User: The target is an RNA-binding S4 domain-containing protein from a candidate division Zixibacteria bacterium, and the binder is a nanobody.

Target sequence: MRLDDFLSTVGLIKRRTVAKEMALGGLIKINNNRAKPAHDVKVGDIISISGSHPVTVEITAVPTGNVSKEARSSYFKIV

Starting nanobody: EVQLVESGGGLVQPGGSLRLSCAASGFTISNDFMSWVRQAPGKGLEWIGRIFILGGTEYNPSLKSLVTISRDNSKNTLYLQMNSLRAEDTATYYCARENLYYFLSDDDFDIWGQGTTVTVSS

The predicted pose of the binder on its target:
């Protein structure tokens, strides 16, 4: 699953286009490396989001479809 | 402290042009999506447009021929250029920082300026 899709699907970032812009702007790292929007994510990856509201998460599952609002937090944990 | 301060409003003649400024403090303006919004007297809010992190812009289709949004990252300042102004463009103009994250709130904007008033006299 692409990084920009993951971030929007699990509700960390509101829209996929926002996640793409943030990644292209250098605001998103995976395992301490700058990440492209198209980067495939995996369980155990550490995503760092910088900017106005910095947060760091660990991927605990990768969704295979749409994610309900209630299920969003089951795909990552804040570290 | 995070703050947005608009300036450059005032009285302008029909057909005139005006550039509004929005000075940001407490955050880096190029790390966010920023919007301009206006409210005419007695009316609701009308979204004008936005500037993306990488500098692209998107406009309300009804206003796109009349407005240009830009920023100066070295001054941490957002701009709204308005041309061919008409009496119906009389409004209070706000800049706002977009909320990019669901975990913070469902609101579209998390920080608003106090506004600057533009009056177009016919």
């Amino acid at each position: 699953m692409r990084l920009d899709d993951f971030l929007s699907t699990v509700g960390l970032i509101k829209r996929r286009t926002v996640a793409k812009e943030m990644a292209l702007g250098g605001l998103i790292k995976i395992n301490n490396n700058r990440a492209k929007p198209a980067h495939d994510v995996k369980v155990g990856d550490i995503i760092s989001i910088s900017g106005s509201h910095p947060v760091t998460v660990e991927i605990t599952a990768v969704p295979t479809g749409n994610v309900s609002k209630e299920a969003r937090s089951s795909y990552f944990k804040i570290v | 402290e995070v703050q947005l301060v608009e300036s450059g409003g005032g009285l302008v003649q029909p057909g005139g042009s005006l550039r509004l400024s929005c000075a940001a403090s407490g955050f880096t303006i190029s790390n966010d999506f920023m919007s301009w919004v206006r409210q005419a007297p007695g009316k609701g809010l009308e979204w004008i447009g936005r500037i993306f992190i990488l500098g692209g812009t998107e406009y309300n289709p009804s206003l796109k021929s009349l407005v240009t949004i830009s920023r100066d990252n070295s001054k941490n300042t957002l701009y709204l250029q308005m041309n061919s102004l008409r009496a119906e463009d009389t409004a209070t103009y706000y800049c706002a920082r977009e909320n990019l994250y669901y975990f913070l709130s469902d609101d579209d904007f998390d920080i608003w300026g106090q506004g600057t008033t533009v009056t177009v006299s016919s």

Where is the site?

Expert: It spans the target's helical residues T17, V18, E21, M22, L24, G25 and R72, strand residue I49, and loop residues G11 to K14, L27 and S50 to H53. Numbering is sequential along each chain, with no antibody scheme. All structures and binding changes here come from computation, not laboratory measurement.

User: Each round alters the parent sequence, the best nanobody so far. In CDR2, I53 touches target E21 and M22, and L54 touches target E21 and L24. Do I53→W and L54→N reduce binding?

Expert: Yes, they reduce predicted binding, and no reliable pose emerges. Tryptophan may be too bulky, or asparagine too polar beside target L24, but the two effects can't be separated. Only improvements carry forward, so both swaps are dropped.

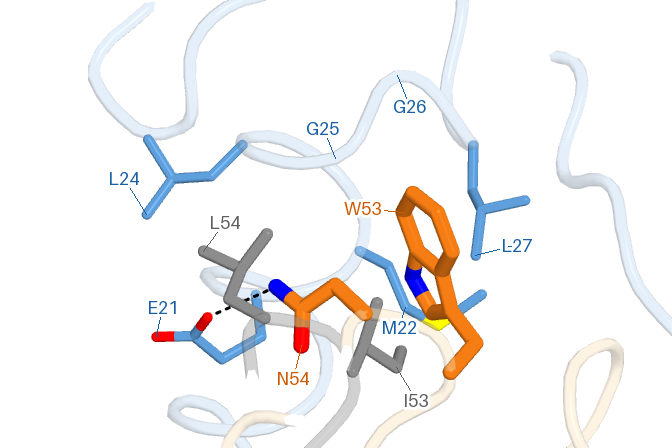
I53→W and L54→N near target E21, M22 and L24, with old side chains gray, new ones orange and target residues blue. Throughout, dashed lines are the polar contacts of just the one model drawn; the description keeps to bonds found in a majority of the models.

User: D32 in CDR1 hydrogen-bonds to target S52, while L54 rests against target E21 and L24. Does the variant with D32→N and L54→H bind more tightly than the parent sequence?

Expert: No, less tightly, by prediction. Its placement is uncertain, so losing aspartate's charge and fitting a histidine ring beside target L24 both remain possible causes.

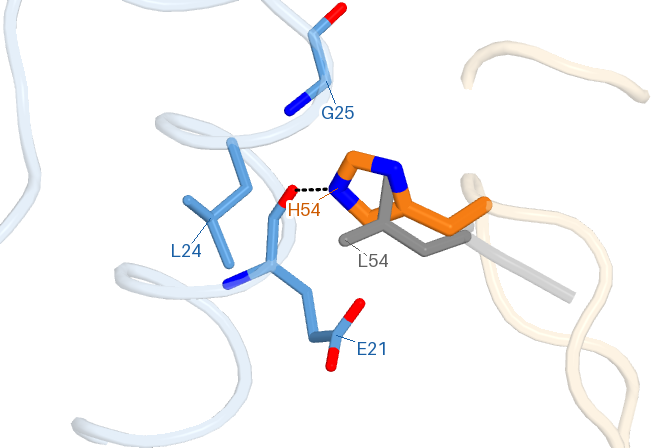
L54→H beside target E21, L24 and G25.

User: Y101 in CDR3 lies against target I13, M22 and H53. With Y101→Q, plus L54→R beside target E21 and L24, is binding going to be worse?

Expert: No, it is predicted to be about equal. R54 keeps leucine's contacts, reaches target G25 and forms a salt bridge with target E21. Q101 meets target L12 and hydrogen-bonds to the target's H53 backbone. These polar links may offset lost aromatic packing. A tie leaves the parent sequence unchanged.

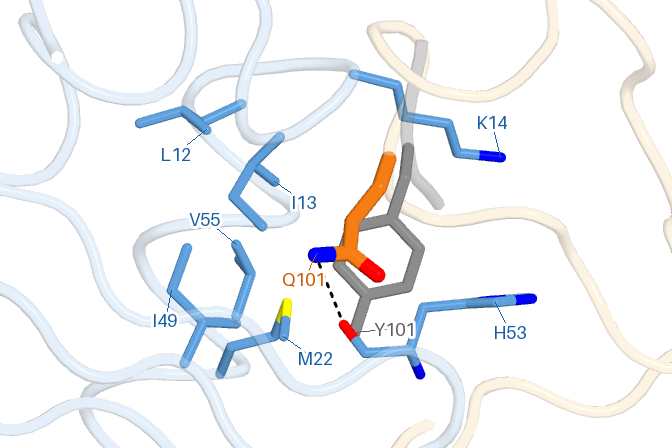
Y101→Q among target L12, I13, M22 and H53.

User: Does Y101→F, removing the hydroxyl from that same ring, reduce binding?

Expert: No, predicted binding holds. F101 still touches target I13 and H53, with target I49 replacing M22 as a partner, so the hydroxyl seems dispensable.

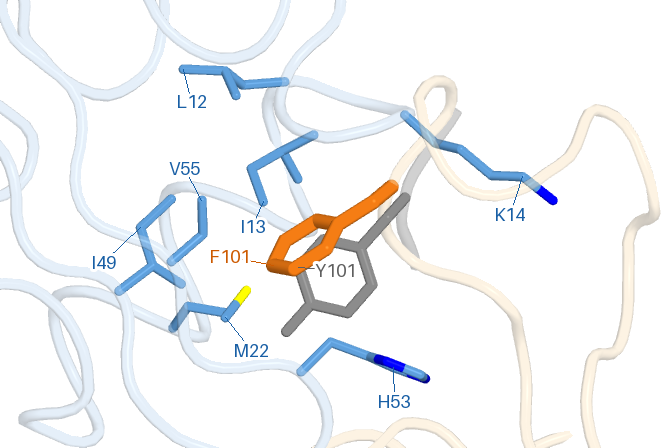
Y101→F among target I13, M22, I49 and H53.

User: D32→Y replaces the aspartate bonded to target S52. Does this variant bind more tightly than the parent sequence?

Expert: No, it is expected to bind less tightly, and the complex can't be modelled with confidence. A large ring may fit poorly where a short carboxylate accepts a hydrogen bond.

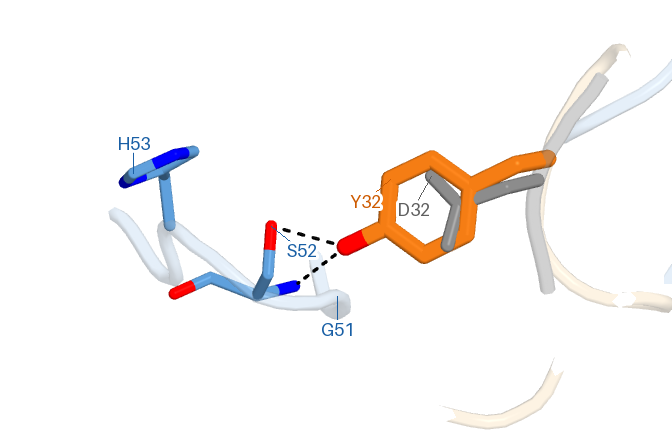
D32→Y near target G51, S52 and H53.

User: In CDR3, L100 touches target V18 and bonds backbone to backbone with target K14, while L104 leans on target H53. Is the variant with L100→V and L104→Q going to bind worse?

Expert: No, about equally in the prediction. Both replacements keep those contacts, probably because valine is still nonpolar, the backbone bond needs no leucine, and glutamine can also lie against histidine.

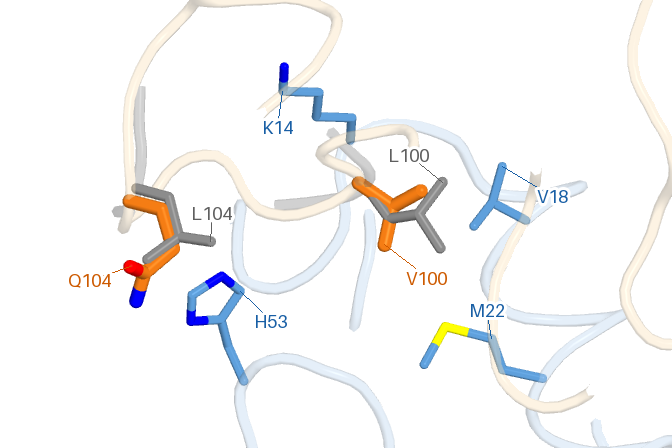
L100→V and L104→Q with target K14, V18, M22 and H53.

User: Does L100→R, at that spot by target V18, reduce binding when paired with F103→Y, whose CDR3 phenylalanine touches target V55?

Expert: Yes, computed binding falls, with no dependable structure to inspect. A long, charged arginine plausibly suits that nonpolar contact less than leucine or valine does, though the tyrosine could contribute.

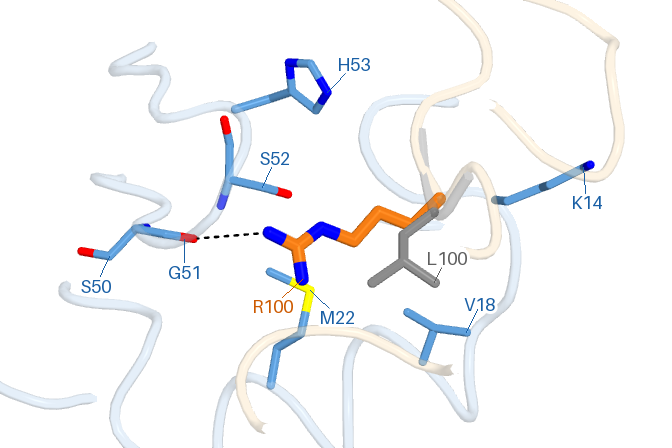
L100→R near target K14, V18 and M22.

User: F33 in CDR1 sits against target V18 and E21. Does the F33→Y variant bind more tightly than the parent sequence?

Expert: Yes, it is predicted to bind more tightly and becomes the parent sequence. Y33 keeps both contacts and adds a hydrogen bond to target E21. Giving that carboxylate a donor likely explains the gain, even though the binder's F52 packing and L54 backbone bond to it are lost.

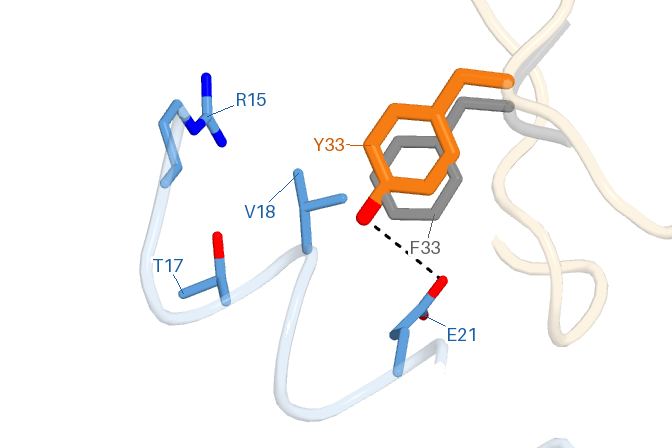
F33→Y beside target R15, T17, V18 and E21.

User: D32→S shortens the binder's partner for target S52. Is that variant going to bind worse?

Expert: Yes, modelled binding is worse. S32 only grazes target S52, and the hydrogen bond is gone. Being small and polar is apparently not enough without aspartate's reach or charge.

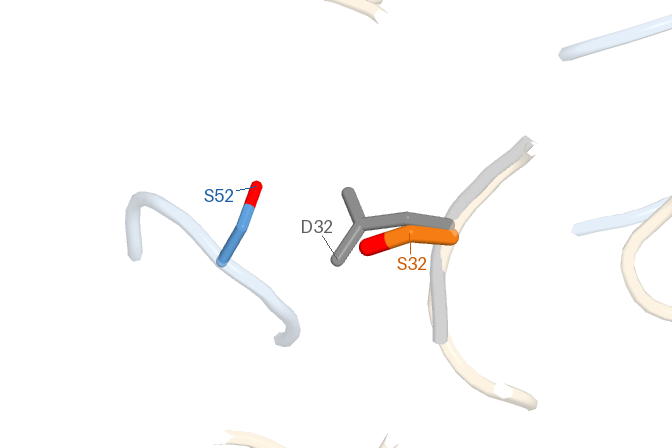
D32→S beside target S52.

User: F52 in CDR2 now just brushes target E21, and R97 in CDR3 hydrogen-bonds to target H53. Do F52→E and R97→Y reduce binding?

Expert: Yes, the prediction is weaker binding, without a trustworthy pose. E52 may repel target E21, or tyrosine may fit badly at binder position 97.

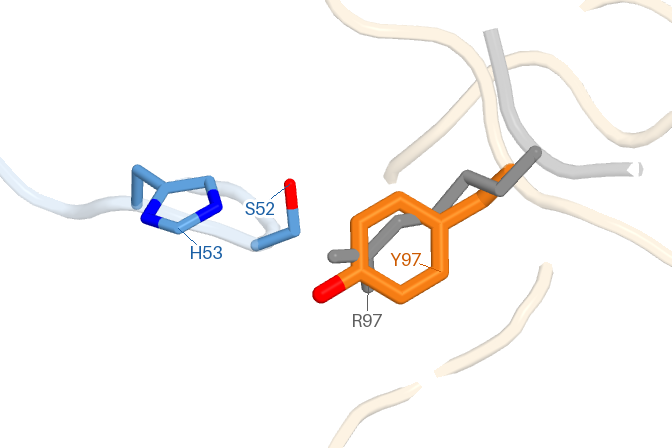
R97→Y near target S52 and H53.

User: F103→N removes the ring lying against target V55. Does that variant bind more tightly than the parent sequence?

Expert: No, it is expected to bind about as tightly. N103 has no consistent target partner, and the salt bridge from binder D106 to target K69 disappears, suggesting that neither contact contributes much.

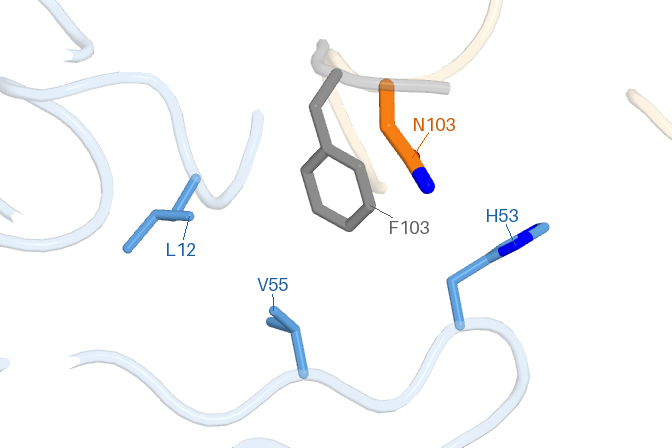
F103→N near target L12, H53 and V55.

User: With Y101→Q alone, replacing the ring against target I13, M22 and H53, is binding going to be worse?

Expert: No, it is about equal in the prediction. Q101 touches target I13 and H53 and hydrogen-bonds to the latter's backbone, while binder E98 gains a salt bridge with target K14. These may compensate for the missing ring and for binder Y102 losing target G11 and R72.

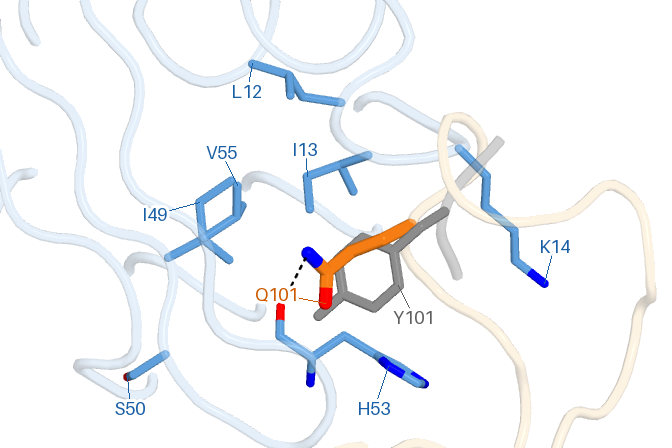
Y101→Q among target I13, K14 and H53.

User: D110 in CDR3 hardly reaches target H53. Does D110→M reduce binding?

Expert: Yes, it reduces computed binding. M110 makes fuller contact with target H53, so the contacts don't explain the loss.

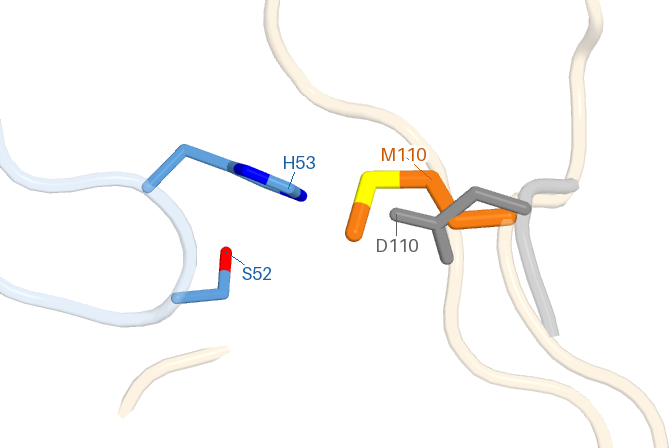
D110→M near target S52 and H53.

User: Y33 touches target V18 and hydrogen-bonds to target E21, while Y102 in CDR3 rests on target G11, K14 and R72. Do Y33→T and Y102→Q give tighter binding than the parent sequence?

Expert: No, binding is predicted to be less tight. Q102 keeps tyrosine's partners, but T33 loses target E21 and scarcely reaches target V18. Backbone bonds from binder N99 and D107 to target K14 also disappear. Threonine's short reach is a plausible cause, though neither swap is tried alone.

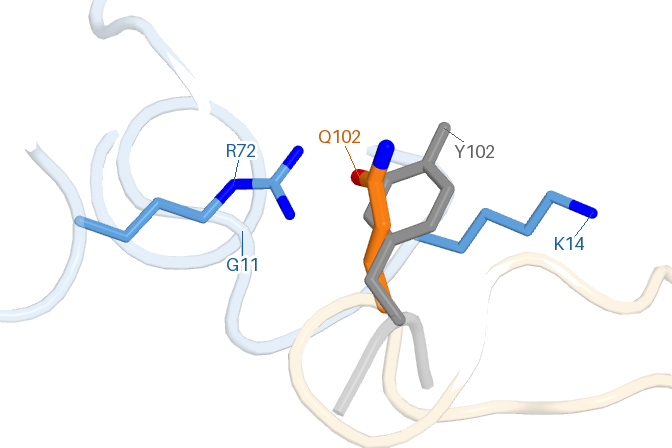
Y102→Q beside target G11, K14 and R72.

User: F103 touches target V55, and D106 in CDR3 forms a salt bridge with target K69. Is the variant with F103→L and D106→S going to bind worse?

Expert: No, about equally, as modelled. L103 settles against target L12 instead, and S106 gives up the salt bridge and just grazes target K14. Again, the links to target V55 and K69 look expendable.

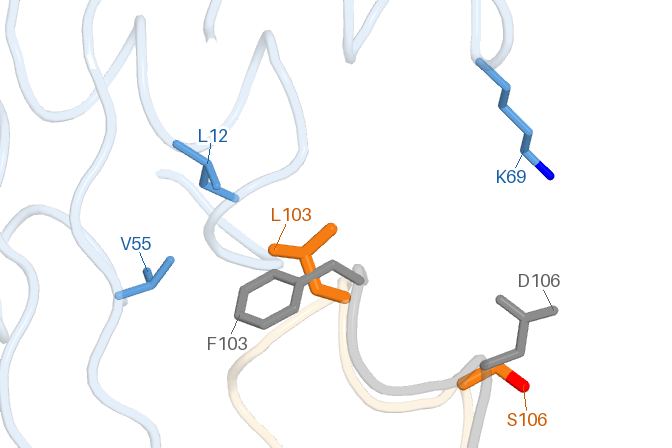
F103→L and D106→S near target L12, V55 and K69.

User: R97 hydrogen-bonds to target H53, and the backbone of D107 in CDR3 bonds to target K14. Do R97→L and D107→Y reduce binding?

Expert: No, predicted binding holds. L97 loses the hydrogen bond and only brushes target S52, but binder D32 gains a bond to that serine's backbone, which may compensate. Y107 keeps the link to target K14, probably because it doesn't use the side chain.

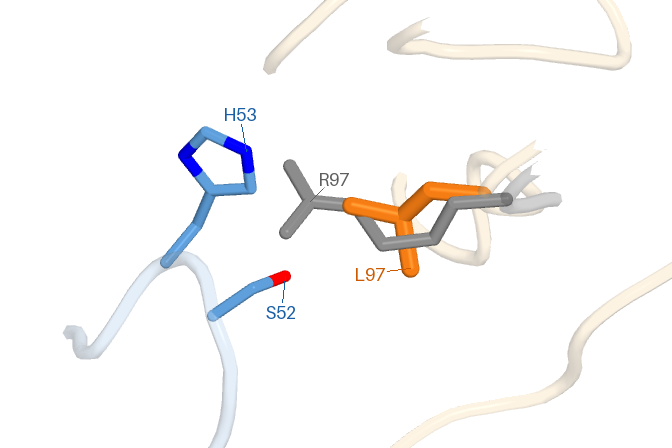
R97→L near target S52 and H53.

User: D110→L replaces the aspartate at the edge of target H53. Does this variant bind more tightly than the parent sequence?

Expert: No, it is expected to bind less tightly. L110 still only skims target H53, while binder I53 and N99 lose their backbone bonds to target E21 and K14, respectively. Since both nonpolar swaps here do worse, aspartate may act indirectly by helping to shape CDR3.

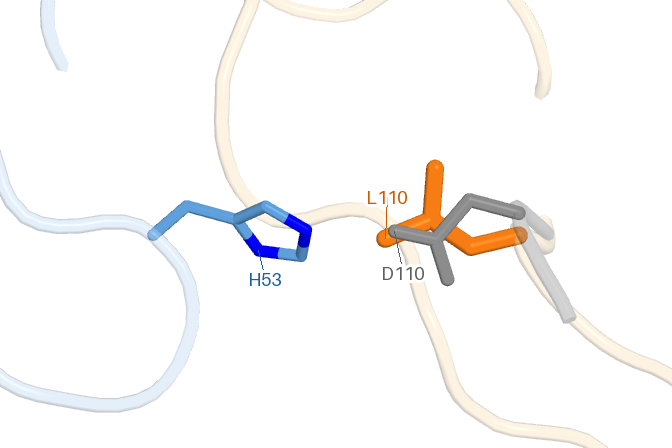
D110→L near target H53.

User: Y33 lies against target V18 and hydrogen-bonds to target E21, which binder F52 hardly reaches. With Y33→R and F52→L, is the nanobody going to bind worse?

Expert: No, it is predicted to bind better, and both swaps enter the parent sequence. R33 keeps target V18, hydrogen-bonds to target T17 and forms a salt bridge with target E21, while L52 remains marginal. The charge pairing may outweigh having the positive target R15 nearby, although leucine's share can't be separated.

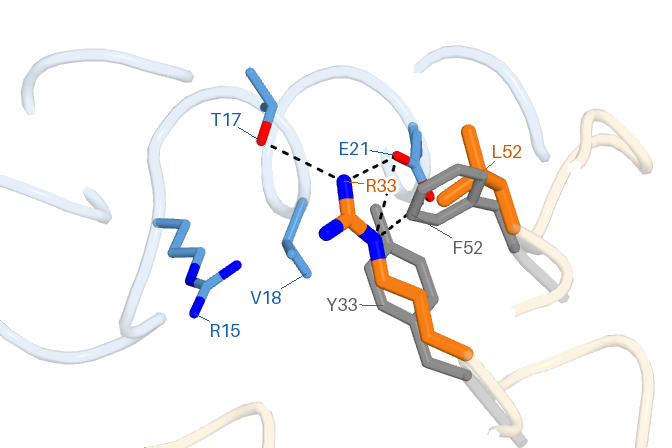
Y33→R and F52→L near target R15, T17, V18 and E21.

User: L52 only skims target E21, and Y102 rests on target G11, K14 and R72. Do L52→K and Y102→K reduce binding?

Expert: No, they increase predicted binding, and both are kept. K52 now lies against target E21. K102 retains target G11 and K14, though it sits near the like-charged target R72. Binder F103 gains a backbone-to-backbone bond with target G11, and binder I53 and Y101 pick up target M22, while binder R33 loses its bond to target T17 but moves clear of target R15. More positive charge by target E21 and a closer fit of CDR3 could both help, so neither swap gets sole credit.

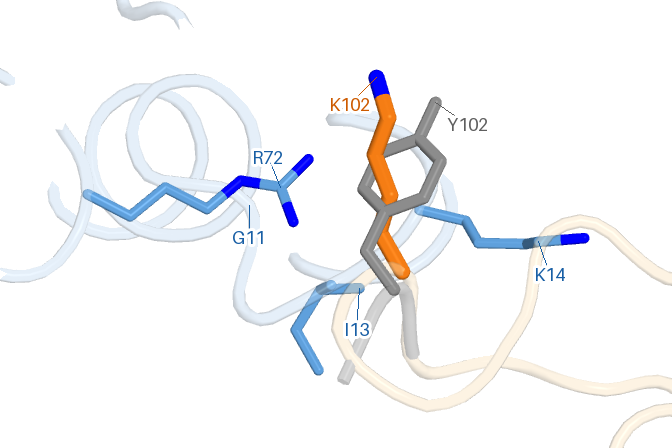
Y102→K among target G11, I13, K14 and R72.

User: Which design is best overall?

Expert: That last variant, which differs from the start by F33→R, F52→K and Y102→K. It is predicted to bind far better than the starting nanobody, with moderate confidence in the modelled interface.

Final nanobody: EVQLVESGGGLVQPGGSLRLSCAASGFTISNDRMSWVRQAPGKGLEWIGRIKILGGTEYNPSLKSLVTISRDNSKNTLYLQMNSLRAEDTATYYCARENLYKFLSDDDFDIWGQGTTVTVSS

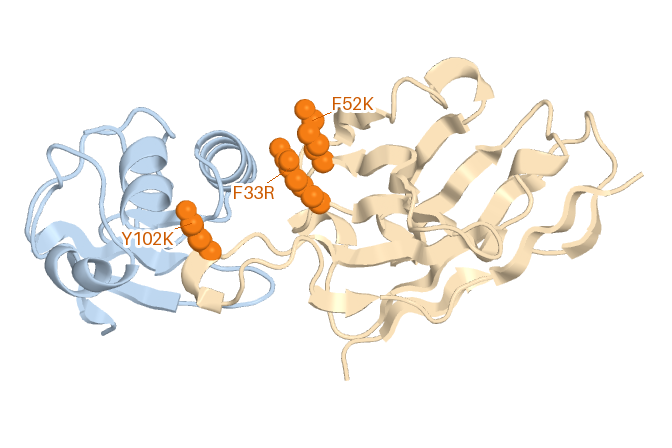
The whole final complex, with the target pale blue, the binder pale orange and the side chains that differ from the start as orange spheres.

User: What does this target want from a binder?

Expert: The predictions favor hydrogen-bond donors and positive charge around target E21. At binder position 33, tyrosine beats phenylalanine, and the best design pairs R33 with K52. They also favor keeping binder D32 for target S52, and nonpolar side chains against the target's helix: I53 by target M22, L54 by target L24, and leucine or valine at 100 by target V18.

CDR3 holds the target's G11 to K14 loop largely through backbone bonds from binder positions 100, 103, 106 and 107, with K102 alongside and a salt bridge from binder D108 to target K14. Binder positions 97, 101, 103, 104, 106 and 107 each accept quite different side chains with little predicted change.

The predictions argue against serine or tyrosine at binder position 32, and against nonpolar replacements for D110, despite its slight contact. Less certainly, because each comes paired with another swap, they also disfavor a short side chain at 33, an acid at 52, a bulky ring at 53 and arginine at 100.